The target was the sulfurtransferase TusA from Actinomycetota: MSGPEEVLDCRGQRCPLPVINLARRLPELPVGAVVRVLADDPAAAVDIPAWCRMRGQEFVAAHPEGPGYDVRRRH

The starting antibody Fv, numbered sequentially along its heavy (H:) and light (L:) chains, was: VH: QVQLVQSGAEVKKPGSSVKVSCKASGYTFTNYLIEWVRQAPGQGLEWMGIIDLSNGIKDYNQRFKGRVTITADESTSTAYMELSSLRSEDTAVYYCARGEDDNGDRLWLWGQGTLVTVSS VL: DIVMTQTPLSLSVTPGQPASISCRSSQSVVTSNGRTFLHWYLQKPGQSPQLLIYEVSNRASGVPDRFSGSGSGTDFTLKISRVEAEDVGVYYCMQSLQVSLTFGQGTKLEIK

In silico complex, binder last:
Amino acid sequence: MSGPEEVLDCRGQRCPLPVINLARRLPELPVGAVVRVLADDPAAAVDIPAWCRMRGQEFVAAHPEGPGYDVRRRH
Amino acid sequence: QVQLVQSGAEVKKPGSSVKVSCKASGYTFTNYLIEWVRQAPGQGLEWMGIIDLSNGIKDYNQRFKGRVTITADESTSTAYMELSSLRSEDTAVYYCARGEDDNGDRLWLWGQGTLVTVSS
Amino acid sequence: DIVMTQTPLSLSVTPGQPASISCRSSQSVVTSNGRTFLHWYLQKPGQSPQLLIYEVSNRASGVPDRFSGSGSGTDFTLKISRVEAEDVGVYYCMQSLQVSLTFGQGTKLEIK
Repeated sequence: MSGPEEVLDCRGQRCPLPVINLARRLPELPVGAVVRVLADDPAAAVDIPAWCRMRGQEFVAAHPEGPGYDVRRRH
Repeated sequence: QVQLVQSGAEVKKPGSSVKVSCKASGYTFTNYLIEWVRQAPGQGLEWMGIIDLSNGIKDYNQRFKGRVTITADESTSTAYMELSSLRSEDTAVYYCARGEDDNGDRLWLWGQGTLVTVSS
Repeated sequence: DIVMTQTPLSLSVTPGQPASISCRSSQSVVTSNGRTFLHWYLQKPGQSPQLLIYEVSNRASGVPDRFSGSGSGTDFTLKISRVEAEDVGVYYCMQSLQVSLTFGQGTKLEIK
């Protein structure tokens, strides 16, 4: 099990800001890298997995200890 | 060749609107973000907003919110920025720029710029 | 918004001599992972900006090794070890930690 290469702290931000942050950061990391997005806007639970589907990226998990979402760069 | 080509210079009167185009070529348009940045004469660079071309999600610098509209037309691989209620301080060169590639570059690809002059 | 402050605003350098440009952010541009979202751009006369340095110290593709970046936290420096004629232009630092990107006011480099 590997931890994330990047943590994007988007707590306090309303959607769509966490998704925009994710969209900018993920391409800056190598393919296969994991980014953990911290977001407390309830919409993020829907918007982040939807973004992954739209962009062909992998939604790995919602993090069980808090408002974290793990996304892997596929391409 | 990967490039962004913008529409030509415009002269506008205060209170009117301008719509600048940014045509992308050489890459898959919808895989990337397009950002807009302006530069007033003799001044620095100011970020205006961003659009995610895969889903149309966008955000604007709060300084411009309400006056800036960013759109795109996938069929022509063209992004647009419209600035309304123009004022003389909106005289600037307007750039479109593409965000990331695989090497982690920030705002790596820039259009050539579009001069918008607002004068009475 | 994070305010980026550059010094000096203007620099006149004899060819072959070093140059140094400072950038200070109003708050940290470092993530909890230790990545630093501070970048440098050069705008040559009559041209669009071009990326020089990303994430403090990484040269963008095609950028000569006479350009180097350093710094941490809120204080950053761009150095040119030996200024050449093609280095003329305005240098900007930029932070991308926030969605709203902000640039320094620019440093104009001239050859004397």

Structures and outcomes were all computed, with each effect judged by a prediction model's rating of the interface and nothing measured in a laboratory.

## Round 1: H:Ser54 and H:Arg106

Substituting H:Ser54 to Leu and H:Arg106 to Glu outperformed the start in silico, giving the new working design. Leucine kept the serine's contact with target Arg55 and added Met54. H:Arg106 had paired with target Glu28 while lying near Arg25, and glutamate reversed this, pairing with Arg25 near the like-charged Glu28. Either the wider packing or the exchanged salt bridge could have been responsible.

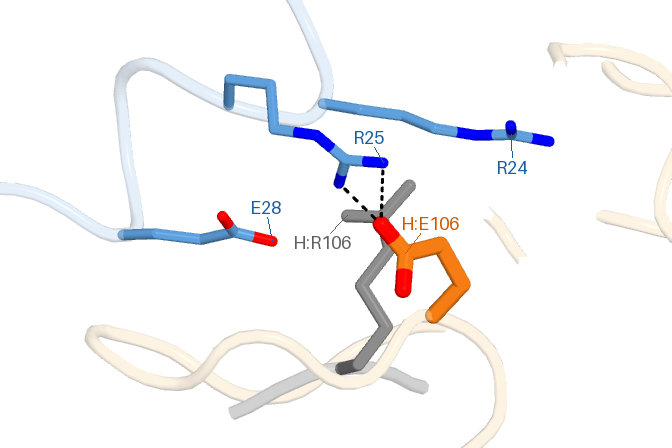
H:Arg106 to Glu beside target Arg24, Arg25 and Glu28, with the old side chain gray, the new one orange and the target's residues blue. In every panel, a dashed line is a polar contact in that particular model; some don't hold up in repeat predictions, and the text doesn't count them.

## Round 2: H:Leu54 and L:Asn33

H:Leu54 to Asp with L:Asn33 to Leu came out behind in the prediction and was dropped. Aspartate formed a salt bridge with target Arg55 but gave up Met54, and H:Asp52 lost its hydrogen bond to target Trp51. These losses may have outweighed the new bridge, although L:Leu33, which extended a contact with target Glu6 to Val7, could have shared the blame.

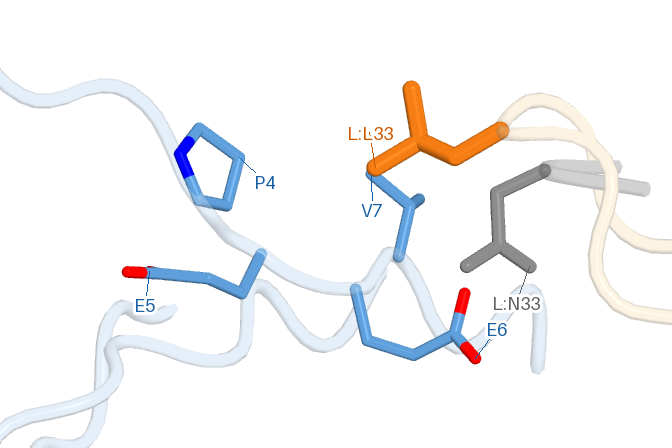
L:Asn33 to Leu beside target Glu5, Glu6 and Val7.

## Round 3: H:Leu33 and H:Asp101

Combining H:Leu33 to Trp with H:Asp101 to Tyr was far inferior by the score, and neither was kept. The variant could not be placed reliably on the target. H:Leu33 had rested against target Ala23 and Arg24, whereas H:Asp101 had no consistent partner, so crowding by tryptophan was a plausible but unproven cause.

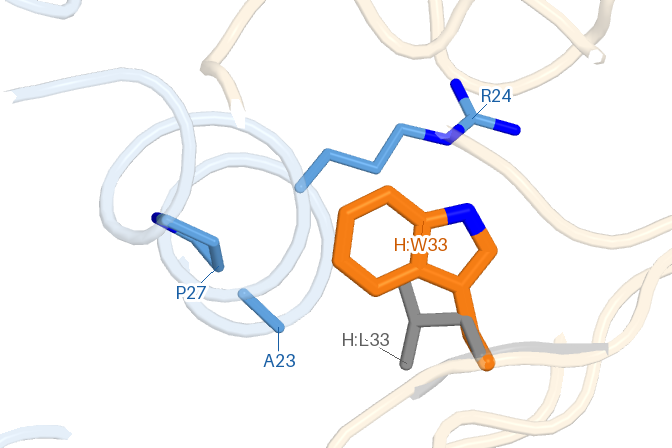
H:Leu33 to Trp, overlaid on the earlier pose near target Ala23, Arg24 and Pro27.

## Round 4: H:Gly104 and L:Arg35

H:Gly104 to Asn and L:Arg35 to Lys were together predicted to destabilize the complex and were discarded. Asparagine lay against target Glu28, which glycine had only grazed. L:Arg35 had bridged both target Glu6 and Glu28, but lysine held only Glu6, perhaps because its single amine could not span both carboxylates. H:Leu33 also lost contact with target Arg24.

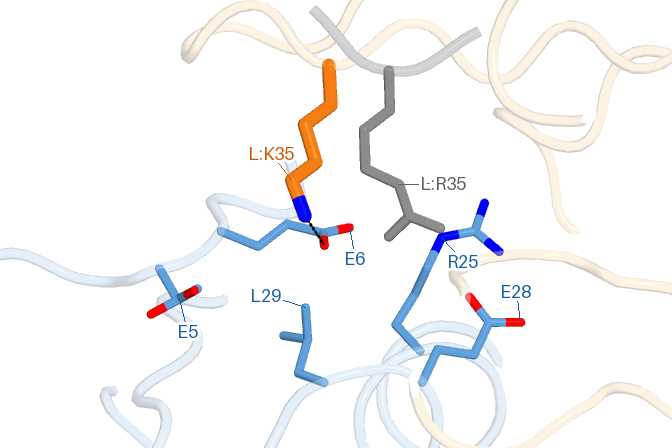
L:Arg35 to Lys near target Glu6, Arg25 and Glu28.

## Round 5: H:Ile57

On its own, H:Ile57 to Phe underperformed severely in silico and was rejected. Isoleucine had sat against the hydrophobic target residues Pro16 and Ile20. No dependable binding arrangement emerged with phenylalanine, suggesting that the site lacked room for a rigid ring.

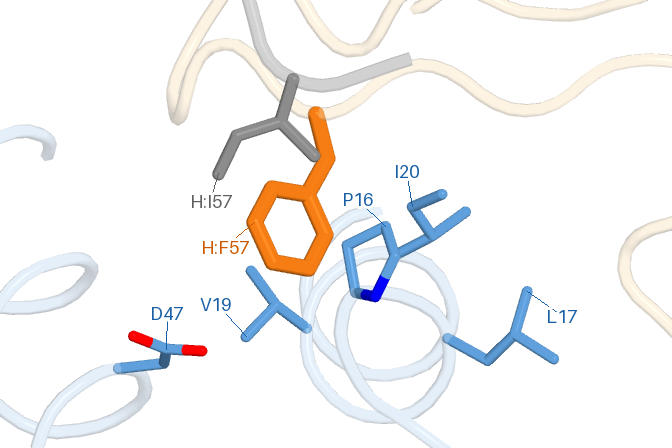
H:Ile57 to Phe, overlaid on the earlier pose near target Pro16, Val19 and Ile20.

## Round 6: H:Asp59

H:Asp59 to Ser came out ahead in the prediction and entered the working design. Aspartate had pressed against target Leu17, while serine only brushed Leu17 and Ile20. The benefit probably came from removing a charge from a nonpolar surface, where a carboxylate sheds water without gaining a partner.

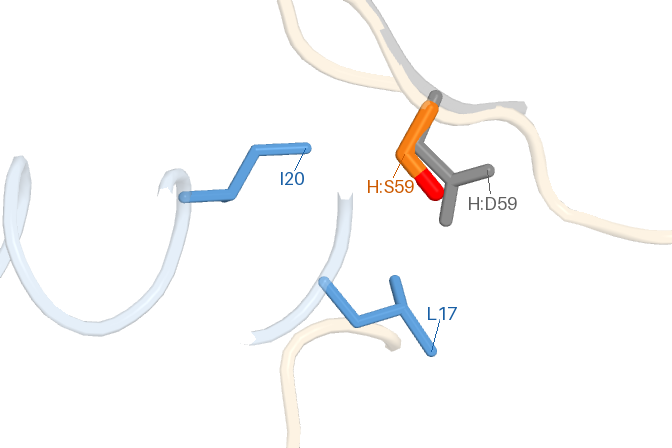
H:Asp59 to Ser beside target Leu17 and Ile20.

## Round 7: H:Asn55

The substitution of H:Asn55 to Thr was superior by the score and was retained. Asparagine had touched target Met54, and threonine reached Trp51 as well, although H:Leu54 lost its own Met54 contact. Threonine's methyl group may have suited these hydrophobic residues better than an amide did.

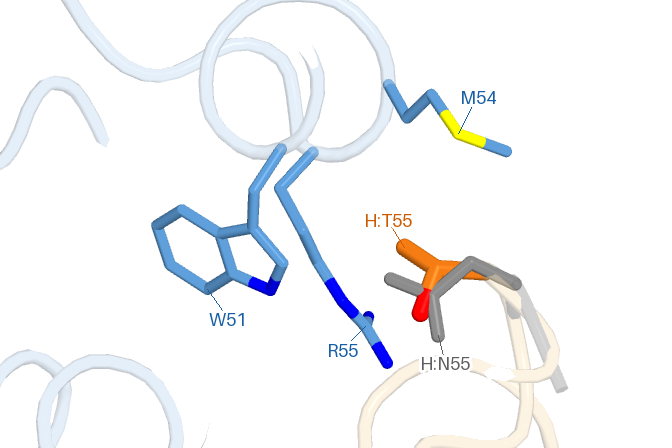
H:Asn55 to Thr beside target Trp51, Met54 and Arg55.

## Round 8: H:Asn31, H:Leu53 and L:Phe37

H:Asn31 to Lys, H:Leu53 to Pro and L:Phe37 to Leu were jointly predicted to stabilize the complex, and all were carried forward. Both heavy-chain positions still only skimmed target Arg55, and leucine met target Arg25 as phenylalanine had. Nearby, L:Thr31 gained contact with target Glu6, L:Ser32 hydrogen-bonded to the backbone of target Val7, and L:Glu55 no longer lay close to the like-charged target Glu28. The light chain may have settled more favorably, but no single substitution could be credited.

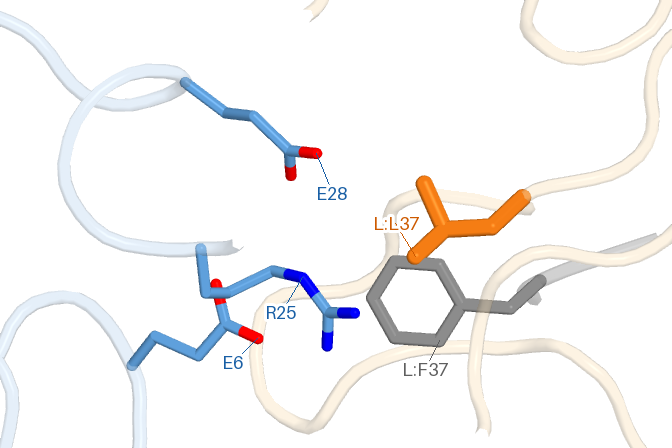
L:Phe37 to Leu near target Glu6, Arg25 and Glu28.

## Round 9: H:Asp101

H:Asp101 to Ser came out level in the prediction and was not adopted. Serine made fuller contact with target Pro27 than aspartate had, but this apparently contributed little.

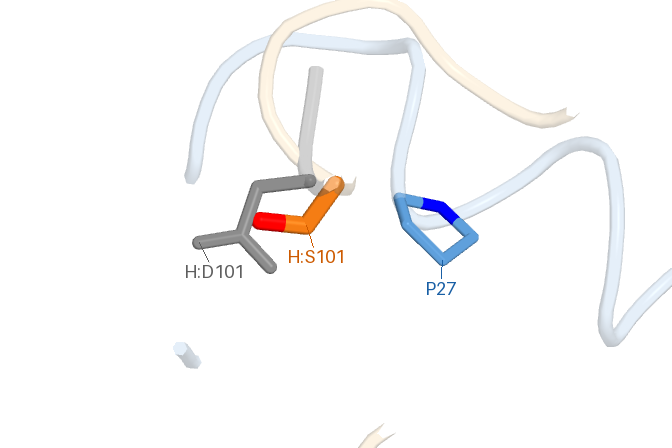
H:Asp101 to Ser beside target Pro27.

## Round 10: H:Asp105

Changing H:Asp105 to Tyr was expected neither to help nor to hurt, so the working design stood. Neither side chain engaged the target consistently, which probably explained why this CDR-H3 position tolerated such different chemistry.

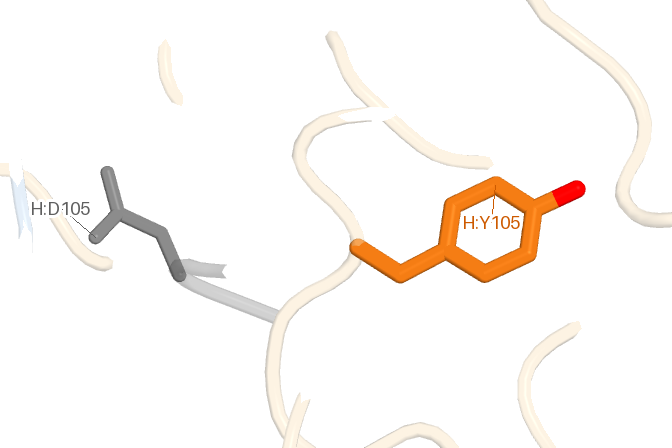
H:Asp105 to Tyr, with the old binder overlaid on the new pose and no target residue close enough to draw.

## Round 11: L:Ser32

L:Ser32 to Ile performed comparably in silico and was set aside. Isoleucine touched target Val7 and Asp9 but lacked serine's hydrogen bond to the Val7 backbone. L:Asn33 took over that bond while some other light-chain contacts lapsed, so gains and losses may have cancelled.

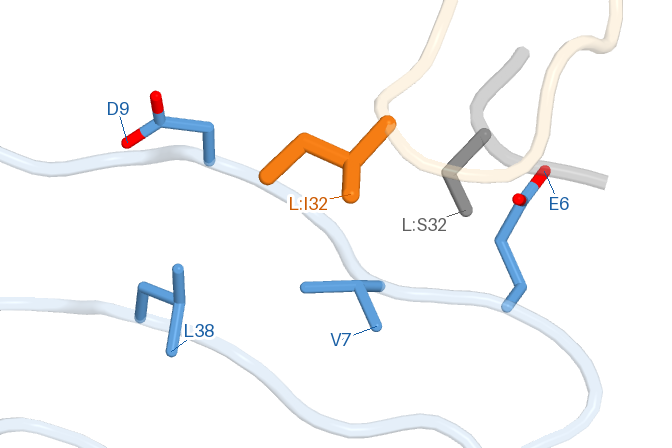
L:Ser32 to Ile near target Glu6, Val7 and Asp9.

## Round 12: H:Ile57, H:Asn103 and H:Asp105

H:Ile57 to Leu, H:Asn103 to Leu and H:Asp105 to Lys together roughly tied with the working design by the score and were not kept. H:Leu57 preserved the contacts with target Val19 and Ile20 and added Pro16, consistent with a site accepting aliphatic groups of this size. H:Leu103 lost a faint contact with target Glu28, and H:Lys105, like the aspartate, had no regular partner.

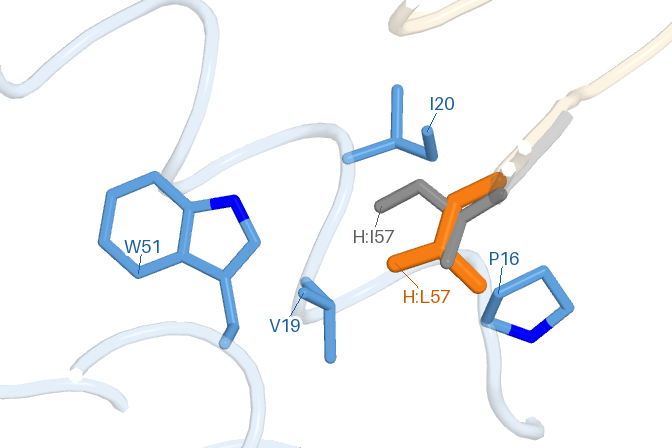
H:Ile57 to Leu among target Pro16, Val19, Ile20 and Trp51.

## Round 13: H:Glu35

Shortening H:Glu35 to Asp left the prediction essentially unchanged, and glutamate stayed. Both acids formed a salt bridge with target Arg24, which may explain why length mattered little. That arginine also gained a bridge to H:Glu106 and lost a hydrogen bond to the L:Gln98 backbone.

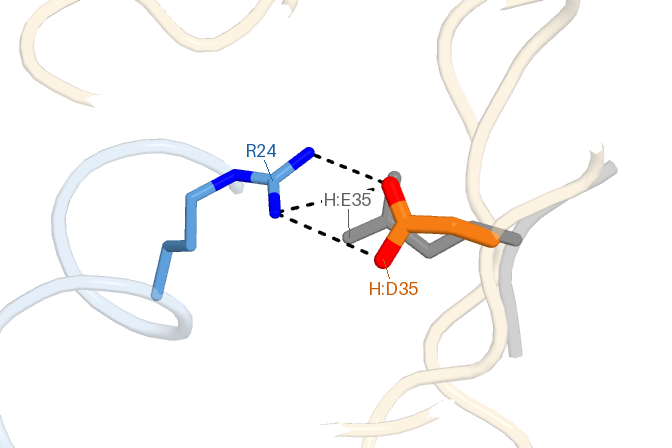
H:Glu35 to Asp beside target Arg24.

## Round 14: L:Val99

L:Val99 to Thr was about neutral in silico and was not taken forward. Valine had lain against target Leu17, Ile20 and Asn21. The similarly shaped threonine kept Leu17 and the backbone bond to target Arg24, but traded Ile20 for a hydrogen bond to Asn21, seemingly an even exchange.

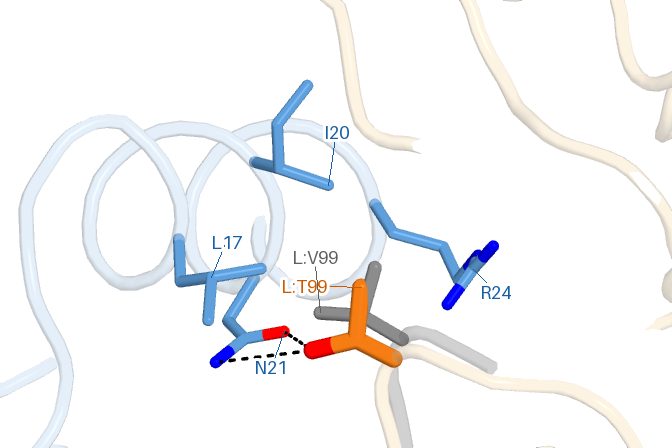
L:Val99 to Thr near target Leu17, Ile20, Asn21 and Arg24.

## Round 15: H:Asp52

H:Asp52 to Gln was expected to hurt binding, so aspartate remained. Glutamine kept the hydrogen bond to target Trp51 and added packing there, but, being neutral, lost the salt bridge with target Arg55. That charge pair was probably worth more than the added packing.

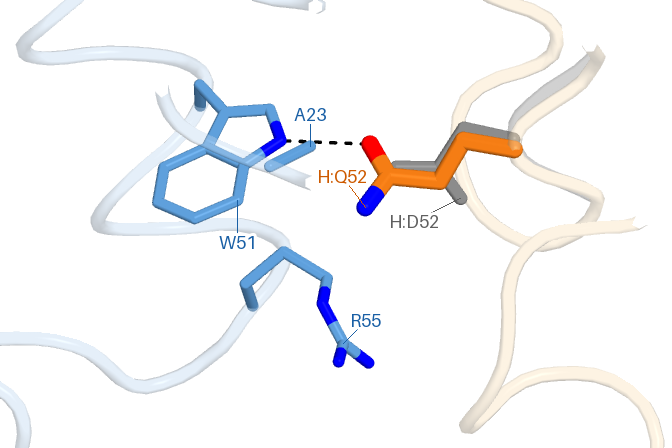
H:Asp52 to Gln near target Ala23, Trp51 and Arg55.

## The resulting design

The best design overall was the working design from round 8, far superior to the start by the score. It carried H:Lys31, H:Pro53, H:Leu54, H:Thr55, H:Ser59, H:Glu106 and L:Leu37.

Its sequence was: VH: QVQLVQSGAEVKKPGSSVKVSCKASGYTFTKYLIEWVRQAPGQGLEWMGIIDPLTGIKSYNQRFKGRVTITADESTSTAYMELSSLRSEDTAVYYCARGEDDNGDELWLWGQGTLVTVSS VL: DIVMTQTPLSLSVTPGQPASISCRSSQSVVTSNGRTLLHWYLQKPGQSPQLLIYEVSNRASGVPDRFSGSGSGTDFTLKISRVEAEDVGVYYCMQSLQVSLTFGQGTKLEIK

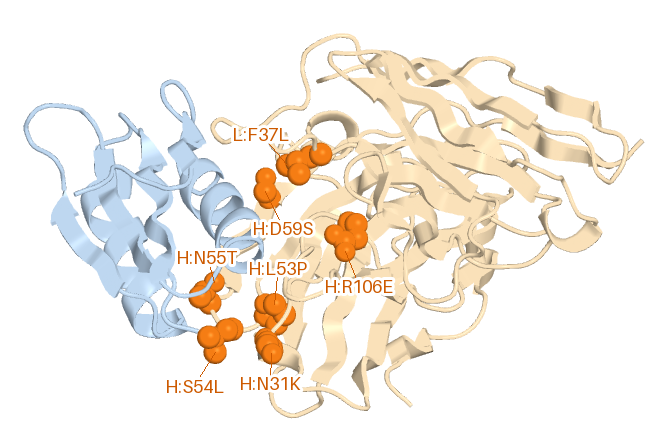
The final complex, with the target pale blue, the binder pale orange and side chains differing from the start as orange spheres.

The predictions favored a binder that met the target's arginines with acids: H:Asp52 for Arg55, Glu or Asp at H:35 for Arg24, and H:Asp102, which was never varied, for Arg73. The CDR-L3 backbone also hydrogen-bonded to target Arg24 and Arg25, while L:Arg35 spanned target Glu6 and Glu28. Along the target helix from Leu17 to Arg24, the preference was for moderately sized side chains, namely Leu at H:33, Ile or Leu at H:57 and Val or Thr at L:99, with a small neutral residue at H:59. Threonine was favored at H:55, beside target Met54.

The predictions disfavored phenylalanine at H:57, aspartate at H:59 and neutral glutamine at H:52. Tryptophan at H:33, aspartate at H:54 and lysine at L:35 were also suspect, although each was tried only alongside another substitution.